# A nanobody on an acidic helix of a nucleotidyltransferase family protein

## The acidic helix and its neighbours

Near the start of this target, a helix presents a glutamate that met the starting binder in several ways at once: a greasy side chain lay against it, a tyrosine hydrogen-bonded to it, and arginines paired with its negative charge. The target was a nucleotidyltransferase family protein from Clostridium, and the binder was a nanobody. All structures here are computed, and so is every verdict on binding, which rests on how a structure prediction model judged the interface; nothing was measured.

Target sequence: MLKREDIMEILEELNFPKEHYWVLAGASLVMHGVKNETRDIDLGCSKFLFESLIKNGYKPIVLKNSSRVIRVNEGLEIFEEWNVDNVELINNLPVGSLESIRKHKIKLGREKDLRDIELIDSFLQQK

Starting nanobody: DVQLQASGGGSVQAGGSLRLSCVASQNLDSFLLMGWYRQVPGSQRERVALIAFGREKYAGSVEGRFTISRDNAKNSIYLQMNNLKPEDSAVYYCRAIRNSNYWGQGTQVTVSS

Modelled complex:
Amino acid sequence: MLKREDIMEILEELNFPKEHYWVLAGASLVMHGVKNETRDIDLGCSKFLFESLIKNGYKPIVLKNSSRVIRVNEGLEIFEEWNVDNVELINNLPVGSLESIRKHKIKLGREKDLRDIELIDSFLQQK
Amino acid sequence: DVQLQASGGGSVQAGGSLRLSCVASQNLDSFLLMGWYRQVPGSQRERVALIAFGREKYAGSVEGRFTISRDNAKNSIYLQMNNLKPEDSAVYYCRAIRNSNYWGQGTQVTVSS
């Protein structure tokens, strides 16, 4: 499992332009302090950054819905234009807002997403 | 699951050299980050060197003296330590990150003046 410090270290070494990507899913919840750890890092990115990565040798995979993803390895995925309503800087790293993450988890509706929604709601009430 | 085995520590006089090895149970390309850390009793582990995303980084105290490298065929990373100083004495650990932190067992490096 990856902790906040691990996510920060990986993203700092990855060194993508911060205006062109944002942290999503479980890793975003860790960055916000909602969870202590996650299995992997999911990033959304602009079309500009995605094309730049392809030119630099990253290989895209086309998903069933025609969207594209770059799987750097088992711990890091980069999704072309998985957009969020708002991006926040946390420890100087771009992270999808909790409301944006919550909205997407409602849409997905899986058992683990419902548990994550409960964690998000509990976290927001205590702030 | 991932196992890391570190070796190559020992005792050496100041100015000497040692080469540490760390063998992974899986292909090195499966990791996002690999590195070497060291710990002196009573202190936190500190990063000595790392390999991530085609780049190598070093702590300022070892830059120019230590070199991290990898051999994918042997699933191994190495730390070549040159011009060793008594301040380099520590237990050295290898680390790899994929979907978790994996740590090797430590190997003791002792540098005598």

Numbering runs sequentially along each chain as shown, not by an antibody scheme.

That glutamate was the target's Glu9. On the same helix, Asp6 and Glu13 added more negative charge, while Ile10 and Leu14 offered greasy surface. A neighbouring strand and loop supplied Val72, Asn73, Glu74, Gly75 and Leu76, and the chain start supplied Met1 and Leu2. In the starting model, the binder's CDR1 reached Asn73 and Leu76, its CDR2 covered Glu13, and its CDR3 ran from Asp6 to Met1 and Glu74. The starting design was the first incumbent, and each trial was compared with the incumbent of its moment.

## The helix face and CDR3

Trial 1 made the edit I97K. The binder's Ile97, in CDR3, sat lightly against the target's Leu2, Asp6, Glu9 and Ile10. The edited design was predicted to bind far more weakly, and the incumbent stayed. The model could not place the variant reliably, so Lys97 had no trustworthy contacts. A likely reason is that a charged side chain is costly to bury beside Leu2 and Ile10, even with acids nearby.

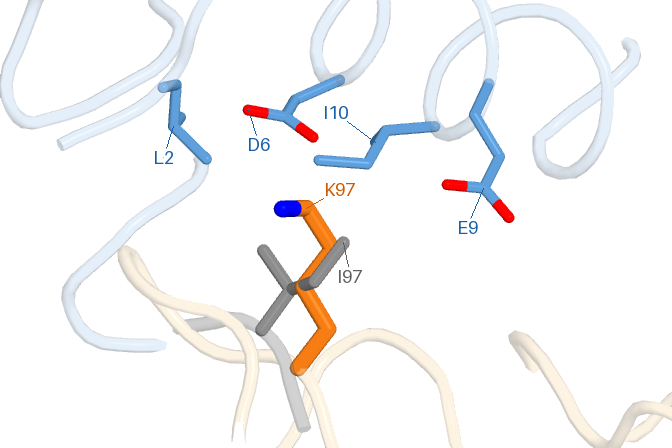
I97K in close-up, old side chain gray and new one orange, with the target's Leu2, Asp6, Glu9 and Ile10 in blue. Dashes in these pictures mark polar contacts in a single prediction; the text goes by what most predictions agree on, which may be fewer bonds.

Trial 2 combined D29Y, L32I and F53V. The binder's Asp29 touched Asn73 only slightly. Leu32 lay against Ile10, Asn73, Gly75 and Leu76, and Phe53, from CDR2, covered Ile10, Glu13, Leu14 and Leu76. The trio was predicted to bind far more weakly, leaving the incumbent in place. No dependable arrangement emerged for the new side chains. Valine is much smaller than phenylalanine and probably filled less of the greasy surface, but the trial could not separate the edits.

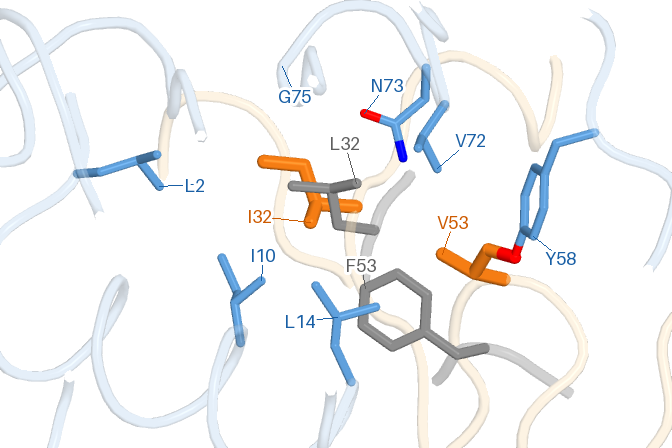
F53V and L32I in close-up, with the target's Leu2, Ile10, Leu14, Tyr58, Val72, Asn73 and Gly75.

Trial 3 made the edit R95M. The binder's Arg95 formed salt bridges with Asp6 and Glu9. With methionine there, binding was predicted to be far weaker, so the arginine was kept. The variant's pose was too uncertain to read. Methionine has length but no charge, and the probable cost was leaving both acids without their partner.

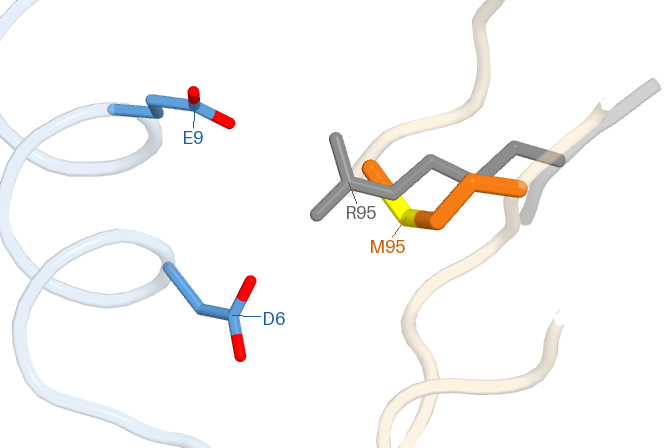
R95M in close-up, with the target's Asp6 and Glu9.

Trial 4 made the edit N99D. The backbone of the binder's Asn99 hydrogen-bonded to the backbone of Met1. The edit was predicted to bind more weakly, a plain loss rather than a large one, and was not carried forward. Asp99 kept the same backbone bond, and the binder's Arg55 even gained a side-chain hydrogen bond to the backbone of Leu14. These contacts do not explain the loss.

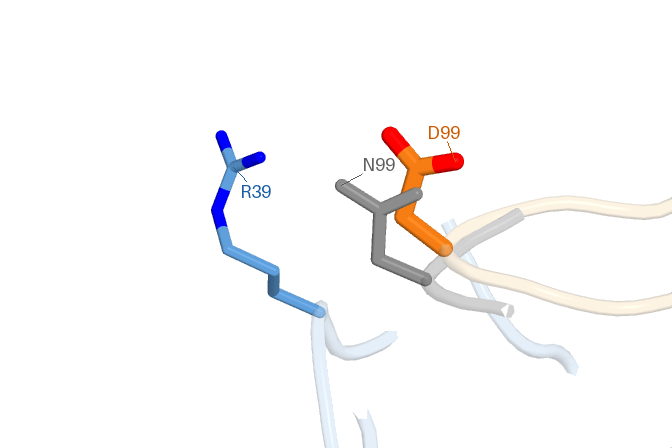
N99D in close-up, with the target's Arg39.

## CDR2 over Glu13

Trial 5 made the edit F53I, alone this time. The binder's Phe53 still covered Ile10, Glu13, Leu14 and Leu76. The variant was predicted to bind far more weakly, and the incumbent stood. Its placement could not be trusted, so no new contacts can be described. Isoleucine is greasy but smaller and not aromatic; the likeliest shortfall was the broad, flat surface that phenylalanine offered.

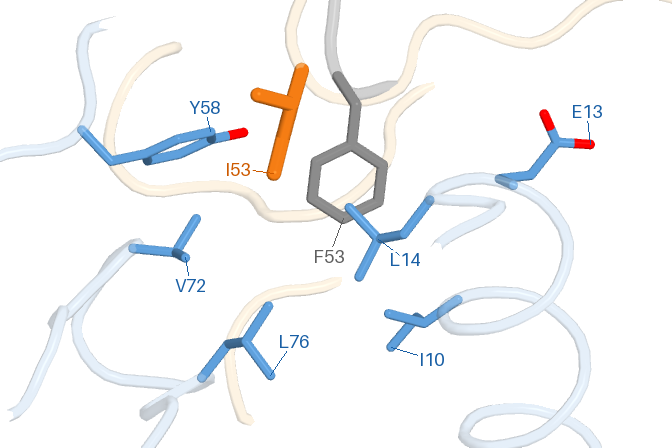
F53I in close-up, with the target's Ile10, Glu13, Leu14, Tyr58, Val72 and Leu76.

Trial 6 paired L50G with R55Y. The binder's Leu50 rested on Glu13, and the side chain of Arg55 hydrogen-bonded to that residue's backbone. Together the edits were predicted to bind far more weakly, and neither was adopted. The model gave no reliable pose. Glycine has no side chain to cover Glu13, and tyrosine lacks arginine's positive charge, so either edit could have contributed.

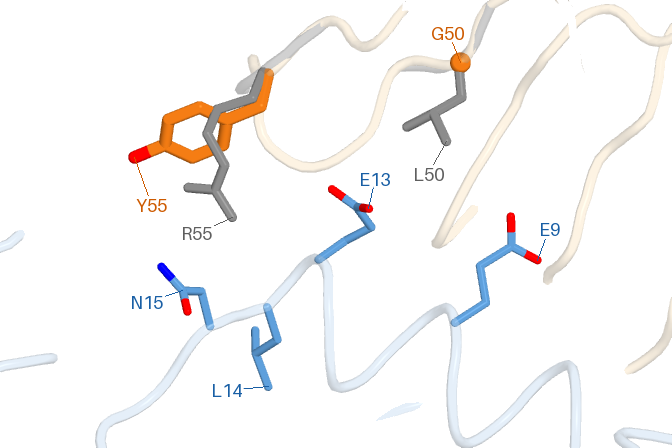
R55Y and L50G in close-up, the variant laid onto the earlier design's pose, with the target's Glu9, Glu13, Leu14 and Asn15.

Trial 7 paired K57Q with N99D. The binder's Lys57 lay along Glu13 and formed a salt bridge with it, while Asn99 held its backbone bond to Met1. The pair was predicted to bind far more weakly, so the incumbent was unchanged. Where the new side chains would sit remained unclear. N99D alone had cost less, which suggests that K57Q added harm, probably because glutamine is neutral and cannot answer Glu13's charge.

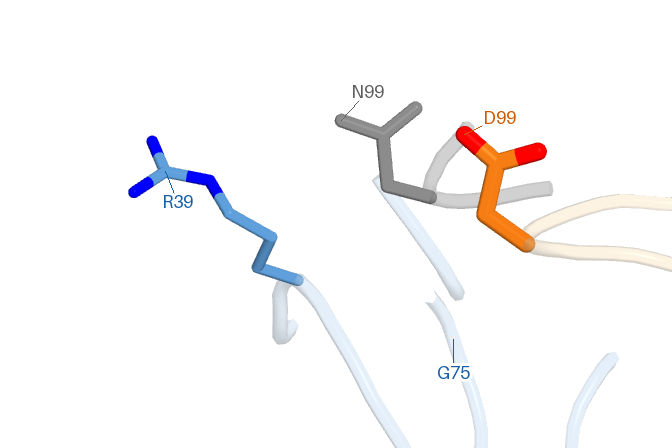
N99D in close-up, from the pair with K57Q, with the target's Arg39 and Gly75.

## CDR1 and the edge around Asn73

Trial 8 paired L33R with S100F. The binder's Leu33 lay against Glu9, and the side chain of Ser100 hydrogen-bonded to the backbone of Met1. The double edit was predicted to bind far more weakly and was dropped. No contact of Arg33 or Phe100 could be read with confidence. Phenylalanine cannot replace serine's side-chain hydrogen bond, a plausible part of the loss, although the share due to L33R is unknown.

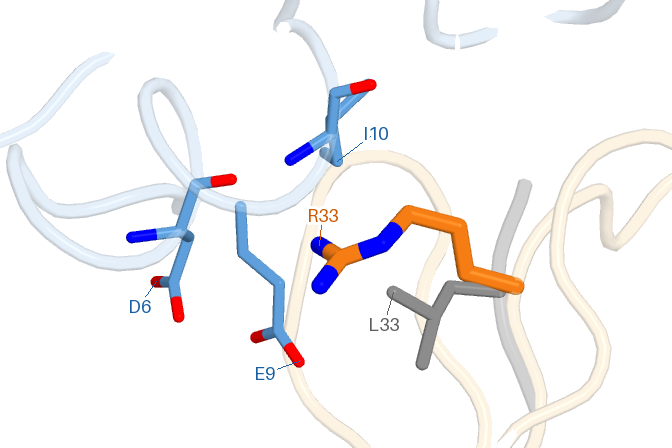
L33R in close-up, the variant laid onto the earlier design's pose, with the target's Asp6, Glu9 and Ile10.

Trial 9 paired F31S with R98T. The binder's Phe31 made slight contact with Asn73, and Arg98 lay along Glu74 and formed a salt bridge with it. This pair was predicted to bind far more weakly, and the incumbent held. The modelled complex was again too unsure to interpret. Threonine is short and neutral, so the loss of the charge pairing with Glu74 probably mattered, though F31S may have hurt as well.

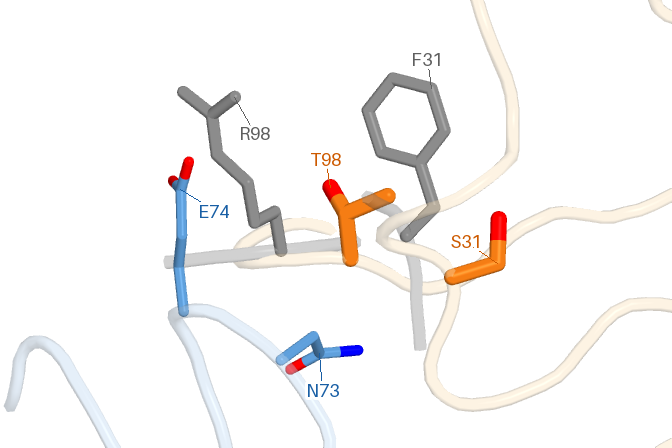
R98T and F31S in close-up, with the target's Asn73 and Glu74.

Trial 10 paired D29L with F31Y. Both of the binder's original residues, Asp29 and Phe31, touched Asn73 only slightly. The combination was predicted to bind far more weakly and went no further. The new positions of Leu29 and Tyr31 could not be established. Such light contacts do not explain so large a loss, and the trial does not say which edit was responsible.

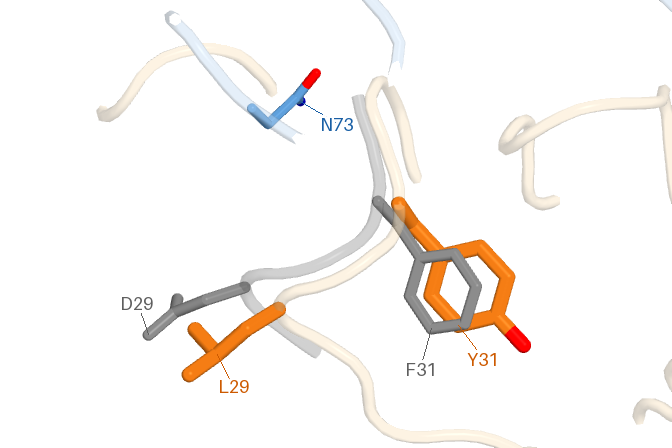
F31Y and D29L in close-up, with the target's Asn73.

## From Glu13 to the chain start

Trial 11 made the edit A52L. The binder's small Ala52 sat against Glu13. The variant was predicted to bind more weakly, by a plain margin, so alanine remained. Its pose was not firm enough to show what Leu52 touched. One likely reason is size: leucine is bulkier, and the space beside Glu13 may have suited only a small side chain.

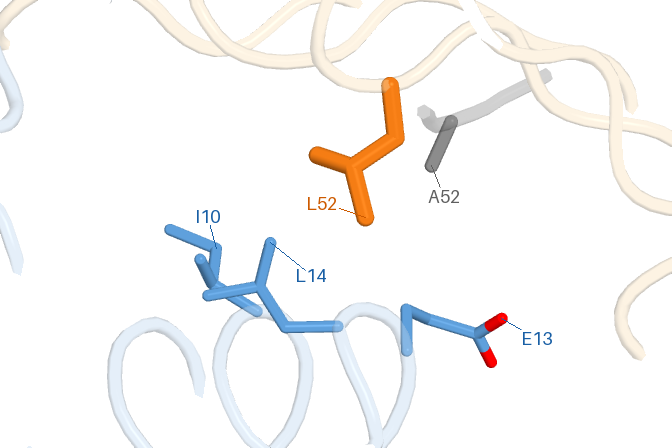
A52L in close-up, with the target's Ile10, Glu13 and Leu14.

Trial 12 paired S30A with S100D. The backbone of the binder's Ser30 hydrogen-bonded to Asn73, and the side chain of Ser100 did so to the backbone of Met1. The pair was predicted to bind more tightly, and both edits were carried forward in a new incumbent. Ala30 kept its backbone bond. Asp100 kept the side-chain bond to Met1's backbone and also lay against that residue. Arg98 gained a backbone hydrogen bond to Asn73, while Asn99 lost its bond to Met1. Aspartate's charge may have strengthened the polar contact at Met1, but the gain belonged to the pair.

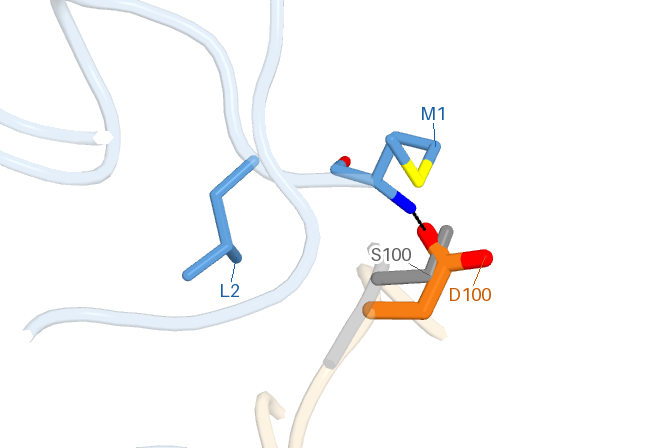
S100D in close-up, with the target's Met1 and Leu2.

## The greasy patch and Glu74

Trial 13 combined L32W, L50N and R98T. In the incumbent, the binder's Leu32 lay against Ile10, Val72, Asn73 and Leu76, and Leu50 against Glu13. Arg98 paired with Glu74 and made its backbone bond to Asn73. The trio was predicted to bind more weakly, and the incumbent was retained. Trp32 spread over Leu2, Ile10, Ile41, Asn73, Gly75 and Leu76, and Asn50 hydrogen-bonded to Glu13. Thr98, however, had only a faint contact with Leu2, and the binder's Arg47 lost its salt bridge with Glu9. The lost charge pairings probably outweighed the added greasy contact, though no single edit can be blamed.

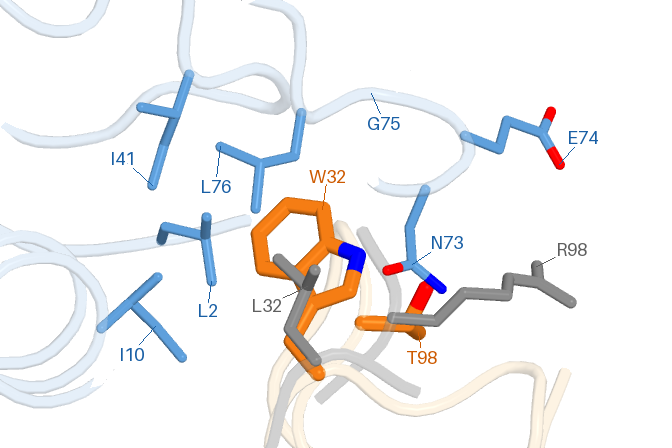
L32W and R98T in close-up, with the target's Leu2, Ile10, Ile41, Asn73, Glu74, Gly75 and Leu76.

Trial 14 combined L50I, E56I and I97L. The binder's Leu50 sat on Glu13 and Ile97 on Ile10, while Glu56 had no steady contact with the target. The trio was predicted to bind more tightly, and all three edits entered the new incumbent. Ile50 and Leu97 kept their predecessors' contacts, and Ile56 still had none. Asn99 regained its backbone bond to Met1, while Arg98 lost its backbone bond to Asn73. The swaps at 50 and 97 kept greasy character, which fits their surroundings, but the contacts do not show which edit helped.

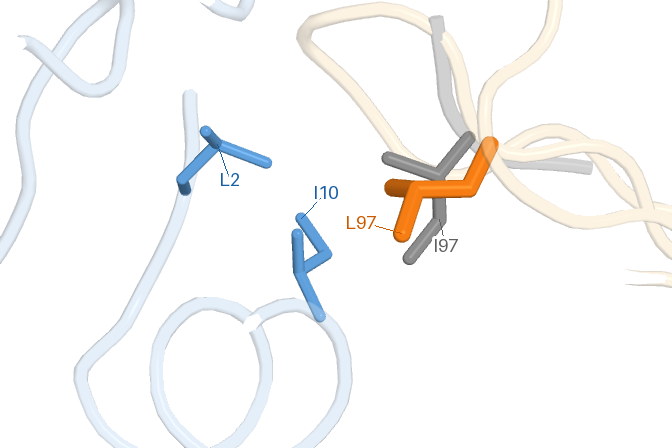
I97L in close-up, with the target's Leu2 and Ile10.

Trial 15 made the edit R98L. The binder's Arg98 still held its salt bridge with Glu74. With leucine, the design was predicted to bind more weakly, and arginine stayed. Leu98 did rest against Glu74, but without charge. Contact alone was probably a poor substitute for pairing opposite charges.

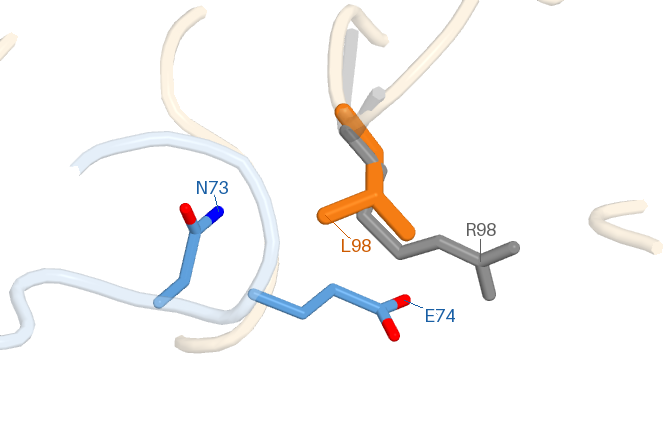
R98L in close-up, with the target's Asn73 and Glu74.

## The outer edges of CDR1 and CDR2

Trial 16 combined F31I, I50T and R55S. The binder's Phe31 lightly touched Asn73, Ile50 covered Glu13, and the side chain of Arg55 hydrogen-bonded to the backbone of Glu13 and Leu14. The set was predicted to bind far more weakly, and none of it was kept. The model did not settle on a believable pose. Serine is much shorter than arginine and may not have reached the same backbone, but the other edits could share the blame.

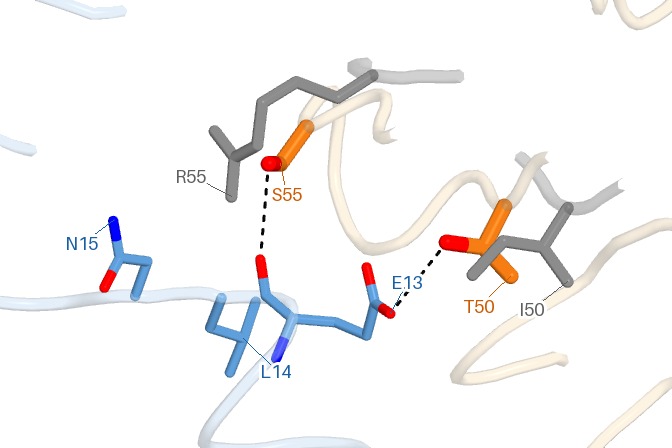
R55S and I50T in close-up, with the target's Glu13, Leu14 and Asn15.

Trial 17 made the edit A30S. The binder's Ala30 contacted Asn73 through a backbone hydrogen bond. The serine version was predicted to bind more tightly and became the incumbent. Ser30 kept the same backbone bond. Elsewhere, Leu32 came to rest on Gly75, and Leu97 on Leu2 and Asp6. Serine's polarity may have suited this edge near Asn73, but its side chain had no listed contact, so the cause remains uncertain.

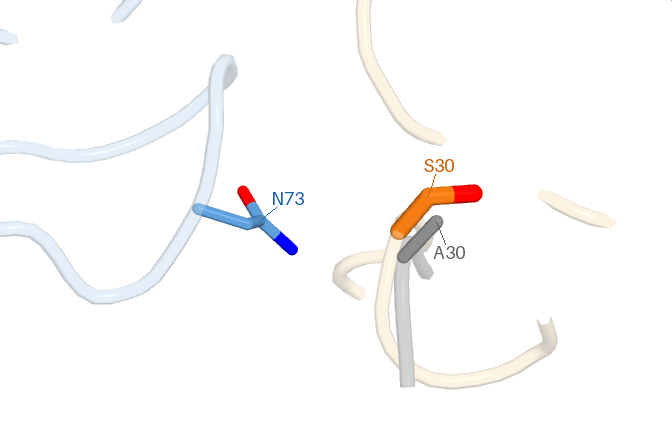
A30S in close-up, with the target's Asn73.

The design from trial 17 was the best overall. It carried L50I, E56I, I97L and S100D relative to the start, with serine restored at position 30. It was predicted to bind far more tightly than the starting design, though the model was only moderately confident in its interface.

Final nanobody: DVQLQASGGGSVQAGGSLRLSCVASQNLDSFLLMGWYRQVPGSQRERVAIIAFGRIKYAGSVEGRFTISRDNAKNSIYLQMNNLKPEDSAVYYCRALRNDNYWGQGTQVTVSS

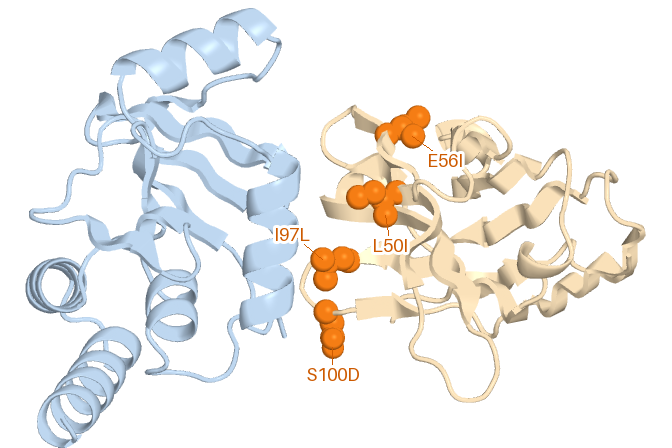
The whole final complex, target pale blue and binder pale orange, with the side chains that differ from the start as orange spheres.

## What this target wants from a binder

The predictions favored positive charge opposite the target's acids. Arg95 answered Asp6 and Glu9, and losing it alone was predicted to be very costly. Arg98 answered Glu74; leucine alone was predicted to be weaker, and threonine appeared only in losing combinations. Lys57 suited Glu13, though glutamine there was tried only alongside N99D.

They also favored a greasy core over Ile10, Leu14 and Leu76. Position 53 wanted phenylalanine: isoleucine alone fared far worse, and valine failed within a trio. Position 97 accepted isoleucine or leucine but not lysine. Position 50 tolerated leucine or isoleucine, while glycine, asparagine and threonine all sat in weaker combinations. Position 52 favored small alanine over leucine.

Around Met1, asparagine was preferred to aspartate at 99, yet aspartate at 100 arrived with a predicted gain. S30A came with it, and reversing that edit later helped, so the credit leans toward S100D without being proven. Serine was the better choice at 30, at least in the later design. Arg55 is worth keeping for its reach to the helix backbone, although its replacements were never tested alone. The same caution covers Asp29, Phe31, Leu32 and Leu33, whose replacements all came in losing groups. Ile56 had no steady contact, so its value remains open.

The main things to avoid, as the predictions have it, are neutral side chains where an arginine faces an acid, a buried charge at 97, a smaller residue at 53 and added bulk at 52.